Substitutions in a nanobody directed at a Microgenomates four-helix bundle

The site on this four-helix bundle protein from the Microgenomates group poses a problem of mixed chemistry. A small hydrophobic patch lies among closely spaced acidic and basic side chains, so a binder must cover nonpolar surface while accommodating both signs of charge. All structures and binding effects described here were computed, and however plausible, they remain unmeasured predictions.

Target sequence: MAQVKFDIYPRIFDVVVFTIRLTQRISKTEANKVIIAQLLRSVTSMGANAEEADGVSSKKDFIHCFTIVRKEGKESSFWVKLLGELNPALKIDCEKIIKELYEIVAIVSKIISRSREH

Starting nanobody: QVQLQESGGGLVQAGGSLRLSCAGSGRTDSIYRVAWFRQAPGKEREFVSSINLNLDYIVYRDSVKGRFTIARDNAANAVYLQMNSLKPEDTAVYYCAARVDSAGSPYWGQGTQVTVSS

Computed backbone of the complex, before any changes:
């Protein structure tokens, strides 16, 4: 019997992997190189902090990890928006990522708020 | 909230094909991910394939790549798993699962038996 898992973690993982794979399809102009480097840092940081949140035992550390997830999700959305403007062939996929990141940030904000209620 | 019904299982000879369907009812508009799992007798439930409906991001277990195809039919509120080149090792109860809220638990169907005779 498969264990029940928190739904946010697979959702975050999906957008991280999809975003990384999108950057692999982008031409390596100087502007794109700079933006891809920033995006890879922020999106992988979002994923890593989500993984750490799943493993922590204290409420304070849990909230801290998800605060970083939210921050990095918002930053990642900005970099994806720039890539979509500079690379029109990828605009549809960029818009999918931006929408998904917005929804993840909204959910994470609720998780943080509920965790602070005590 | 969301109810899932699997169909399409049965008995097939090795090398044959089956198509499984996971039909959803209720608040299906909020489903972001559908996955197929399987469980053979005496074994743990294992991941087979998934589709993230927001990103159109598909993942397969390595042992089924090239043989199985997951796809969605938005008009029917369904996700199907086309299983080709079936092997006796694919014999299992196949379950679909849907995630509608990354903070909650997945919804599971009741499963459909697939038996591949040698």

Residues are numbered sequentially along each chain, without an antibody numbering scheme. Each design was built on, and compared with, the best design up to that point, termed the template.

1. With L55I in CDR2 and S102L in CDR3, predicted binding was weaker. L55 had lain against target D14, V15, F18, K96, I97 and E100, whereas S102 only grazed the target. The variant could not be placed reliably. Branching nearer the backbone may have spoiled the fit at position 55, although the two substitutions were not separated.

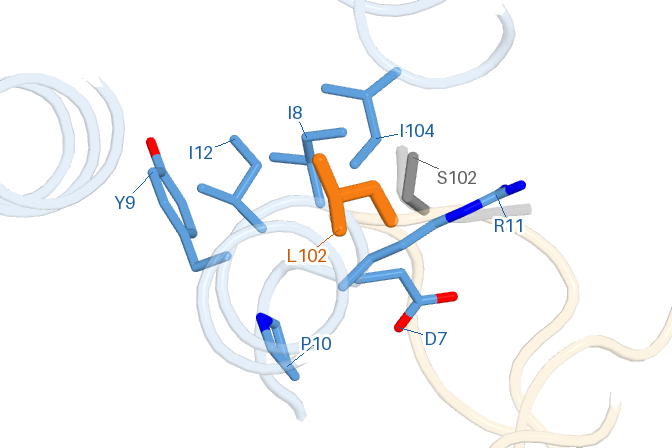
S102L overlaid on the earlier pose near target D7, P10 and R11, with the old side chain gray, the new one orange and target residues blue. The close-ups each come from a single predicted structure, whose polar contacts are dashed; the discussion ignores those that don't recur across predictions.

2. The combination of N54D in CDR2 and R99Y in CDR3 scored far below the template. N54 had hydrogen-bonded to target E100, and R99 had formed a salt bridge with target D7. No dependable pose emerged. Aspartate would face a like charge and tyrosine cannot form a salt bridge, so either could have contributed.

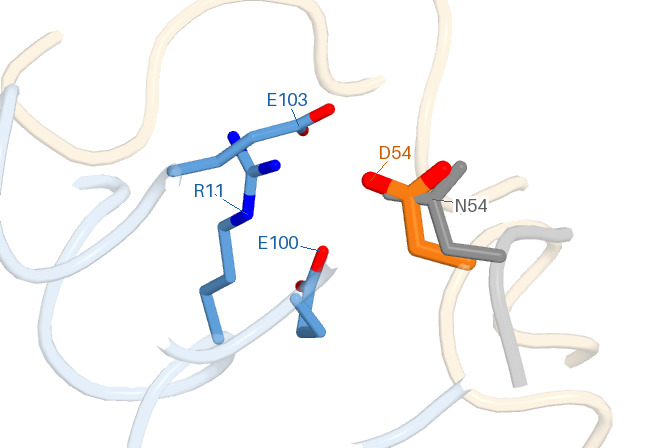
N54D overlaid on the earlier pose, with target R11, E100 and E103.

3. Y57R, in CDR2, was computed to be unfavorable. The tyrosine had rested on target V17, F18 and R21, and the variant's position was uncertain. Arginine probably covered the nonpolar residues less well while bringing positive charge toward R21.

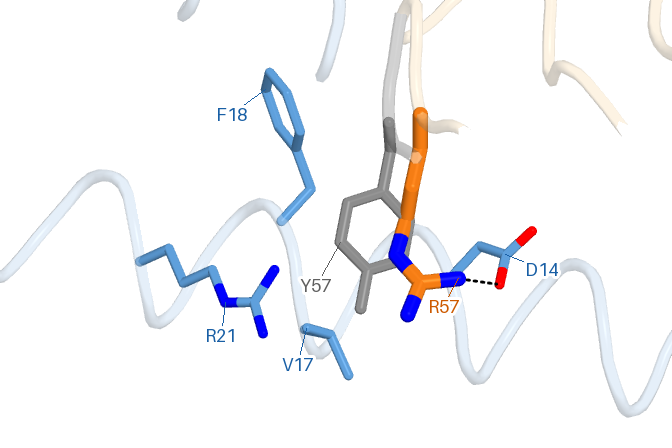
Y57R with target D14, V17, F18 and R21.

4. L55Q made predicted binding much weaker. Leucine had covered the hydrophobic patch of target V15, F18 and I97, and with glutamine no convincing complex was obtained. Because the side chains are similar in size, the likely cost was burying a polar amide against nonpolar surface.

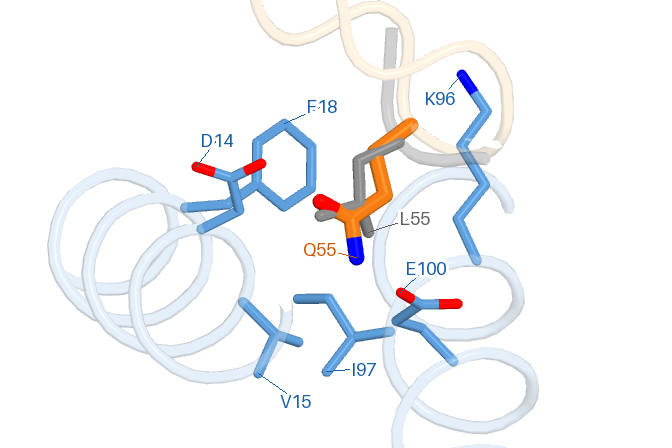
L55Q overlaid on the earlier pose, with target D14, V15, F18, K96, I97 and E100.

5. A103D, in CDR3, scored above the template and was carried forward. Alanine had only brushed target F6 and D7, and aspartate likewise just reached D7. These contacts did not explain the gain.

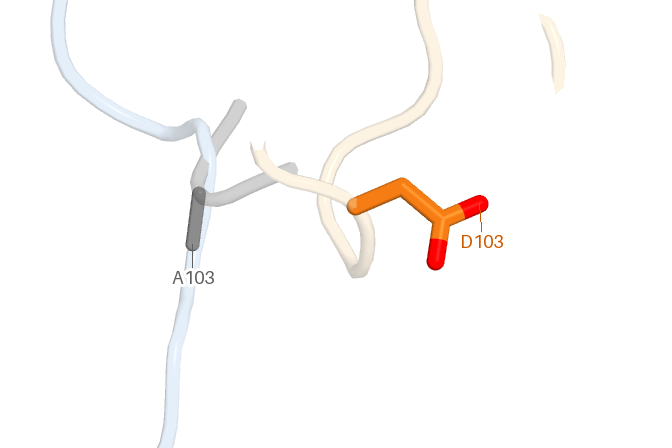
A103D with the old binder overlaid on the new pose, where no target residue is near enough to be drawn.

6. Y32R in CDR1, together with P106A in CDR3, gave much stronger predicted binding, and this design became the template. Like the tyrosine, R32 lay against target R11, but it added a salt bridge to target E103, despite nearby positive charge from target R11 and K99. A106 lightly touched target D7, where proline had made no lasting contact. The pose shifted: binder R33 settled against target P10 and R11, and binder N52 gained a hydrogen bond to target E100, while binder D101 lost its salt bridge to R11. The new ion pair and a more flexible CDR3 were both plausible causes.

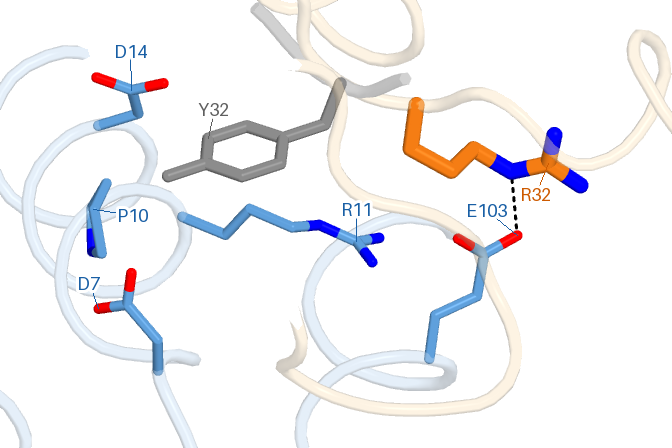
Y32R with target D7, P10, R11, D14 and E103.

7. Pairing D56S in CDR2 with D103G was computed to be strongly unfavorable. D56 had formed a salt bridge with target K96, while D103 now skimmed target I107. The variant had no well-defined placement. Serine could not retain the ion pair, and glycine may have loosened CDR3.

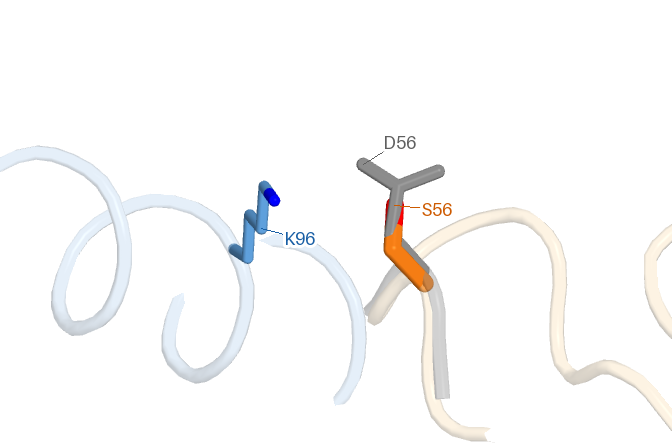
D56S with target K96.

8. The design carrying L55H and R99A fell far below the template in predicted binding. L55 had occupied the hydrophobic patch, and R99 had bonded to both the side chain and backbone of target D7 while lying along target P10 and R11. No trustworthy pose was found. Histidine presumably suited the patch poorly, and alanine was probably too short to replace those contacts.

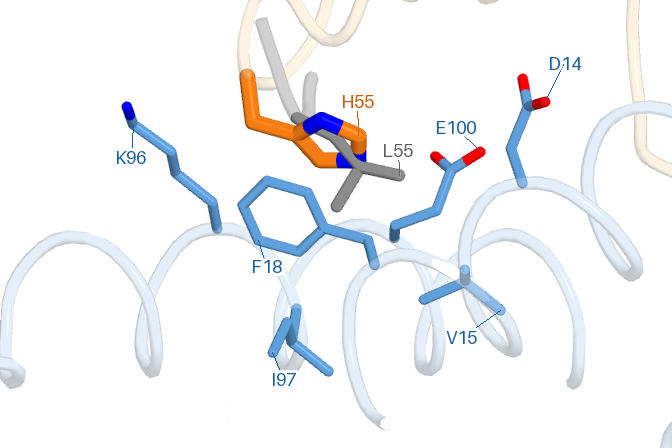
L55H overlaid on the earlier pose, with target D14, V15, F18, K96, I97 and E100.

9. Predicted binding was much weaker with R32M and D103Y. Methionine kept a long side chain but lacked the charge that had paired R32 with target E103, and tyrosine added bulk at a position of marginal contact. The binding geometry was left unresolved, as was each substitution's share of the loss.

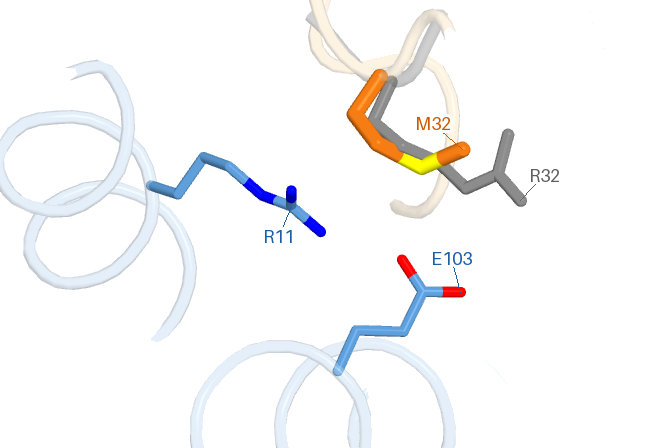
R32M with target R11 and E103.

10. R99Y combined with S102F scored above the template and replaced it. Y99 exchanged the salt bridge with target D7 for a hydrogen bond and lay against target D7, P10 and R11. F102 kept serine's backbone hydrogen bond to target K110. Further along CDR3, binder A106 gained a backbone hydrogen bond with target K5, and binder Y107 met target V4. Neither substitution could be credited alone, but position 99 evidently did not require a positive charge. This suggested that N54D, or the different template, accounted for the result of design 2.

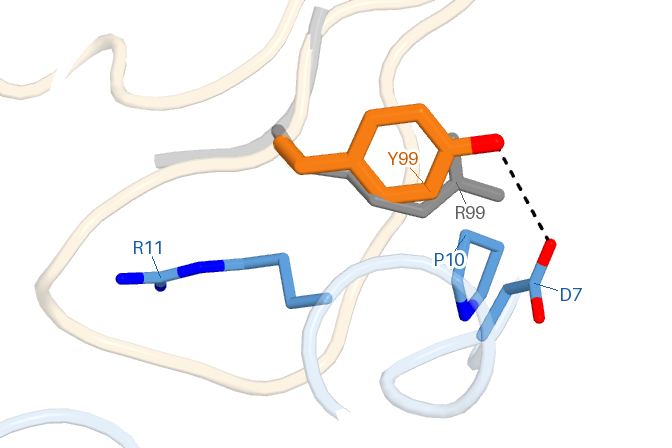
R99Y with target D7, P10 and R11.

11. N54R, with S105E in CDR3, was computed to be unfavorable. N54 had hydrogen-bonded to target E100 and E103. Arginine formed salt bridges with both but approached the like charge of target R11, while E105, like the serine, was peripheral. Binder N52 lost its hydrogen bond to E100, and binder L55 lost contact with target I97 and E100. The added ion pairs may therefore have come at the expense of the neighboring fit.

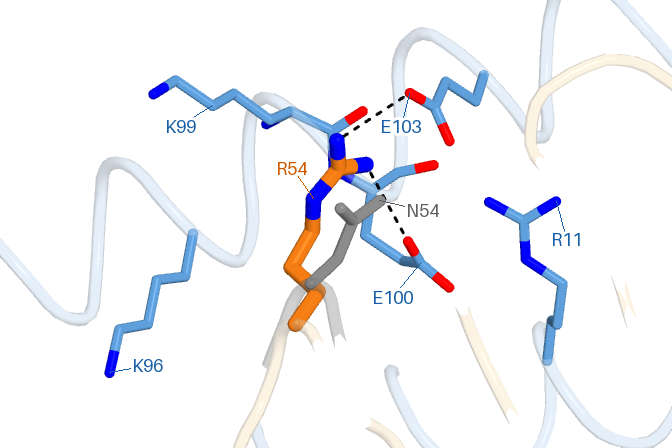
N54R with target R11, K96, K99, E100 and E103.

12. Together, L55K and Y57N scored far below the template. Both original side chains had rested on target D14 and F18, and the variant could not be positioned with any certainty. Placing a charge and a small amide over the hydrophobic patch probably removed much of its nonpolar cover.

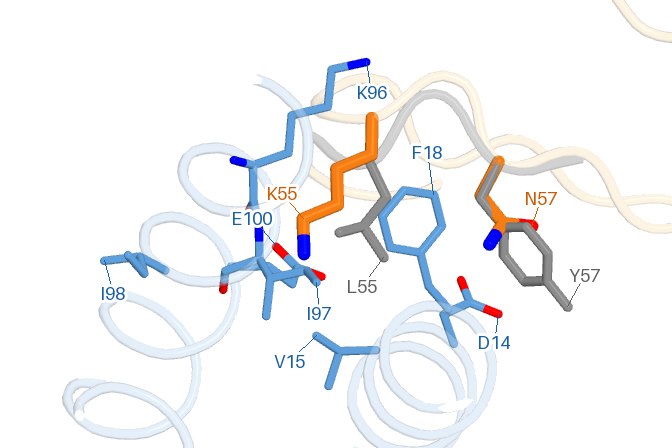
L55K and Y57N overlaid on the earlier pose, with target residues including V15, F18, K96 and I97.

13. The CDR2 substitutions N52K and N54E left predicted binding much weaker. N52 had hydrogen-bonded to target D14 and E100, and N54 to target E100 and E103. No reliable arrangement replaced this network. Lysine may have been too long despite its complementary charge, and glutamate would have faced other carboxylates.

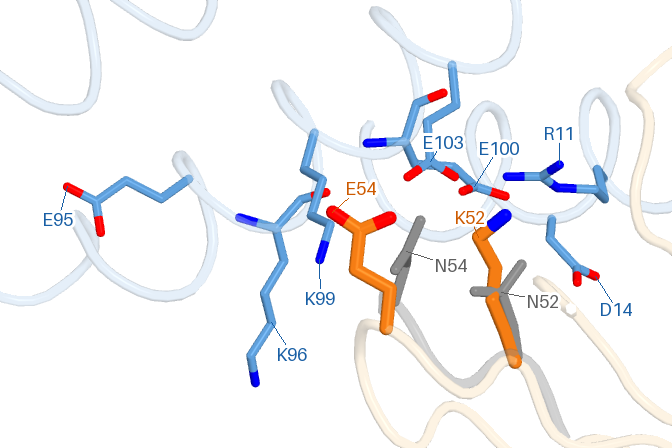
N52K and N54E overlaid on the earlier pose, with target residues including D14, E100 and E103.

14. N54D with D103N proved highly unfavorable in the computation. The nanobody adopted a different pose, in which D54 left target E100 and E103 for a salt bridge with target R21, and N103 grazed E100 instead of target I107. The relocation was consistent with repulsion between aspartate and the glutamates.

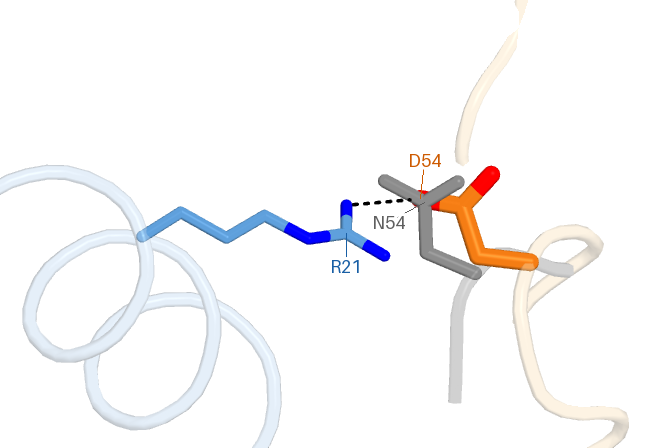
N54D and target R21, with the old binder overlaid on the new pose.

15. R33S, in CDR1, greatly weakened predicted binding. Arginine had formed a salt bridge with target D14 and lain against target P10 and R11, whereas serine held no persistent contact. The pose shifted, and hydrogen bonds were lost from binder N52 to D14 and from binder Y99 to target D7. R33 thus appeared to hold its neighbors in register.

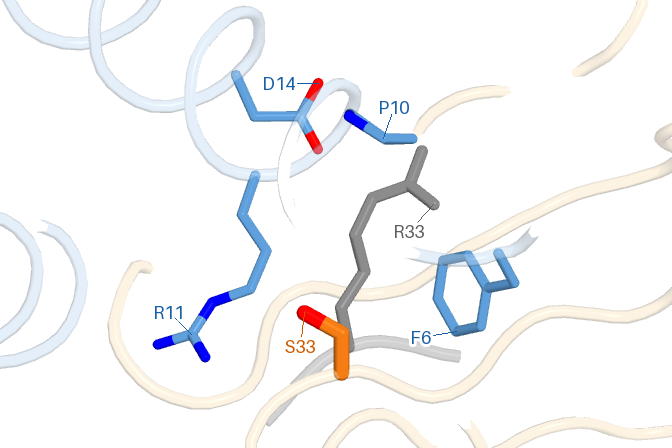
R33S with target F6, P10, R11 and D14.

16. D103N alone scored below the template. Asparagine, like aspartate, scarcely reached target I107, yet binder Y99 lost its hydrogen bond to target D7, and framework W108 lost its contacts with target Q3. The charge may have influenced the conformation of CDR3 indirectly. The loss was smaller than in design 14, implicating N54D there.

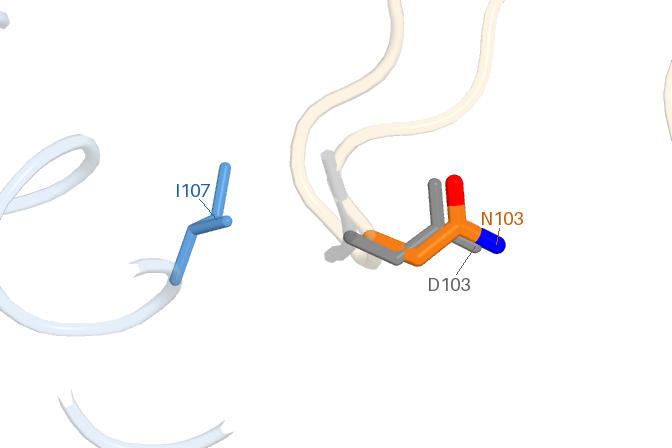
D103N with target I107.

The best design overall was design 10, which carried Y32R, R99Y, S102F, A103D and P106A. Its interface was confidently modelled, and its predicted binding was much stronger than that of the starting nanobody.

Final nanobody: QVQLQESGGGLVQAGGSLRLSCAGSGRTDSIRRVAWFRQAPGKEREFVSSINLNLDYIVYRDSVKGRFTIARDNAANAVYLQMNSLKPEDTAVYYCAAYVDFDGSAYWGQGTQVTVSS

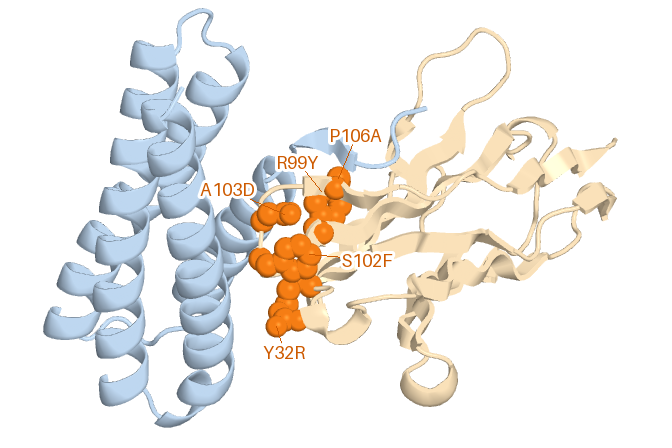
The final complex, with the target pale blue, the binder pale orange and the side chains that differ from the start as orange spheres.

The predictions favored a binder that covered the target's hydrophobic patch with leucine at position 55 and tyrosine at 57, and anchored itself to target D14 through arginine at 33. Around this core, though with evidence only from paired substitutions, they favored neutral asparagines at 52 and 54 facing the target's acids, arginine at 32 for target E103, and aspartate at 56 for target K96. In CDR3 they favored tyrosine at 99, in combination with phenylalanine at 102, and aspartate at 103 despite its slight contact, with the loop's backbone hydrogen-bonded along the target's N-terminal segment. They disfavored polar or charged side chains over the patch, an acid at 54, shortening of residue 33, and extra salt bridges that disturbed the neighboring packing.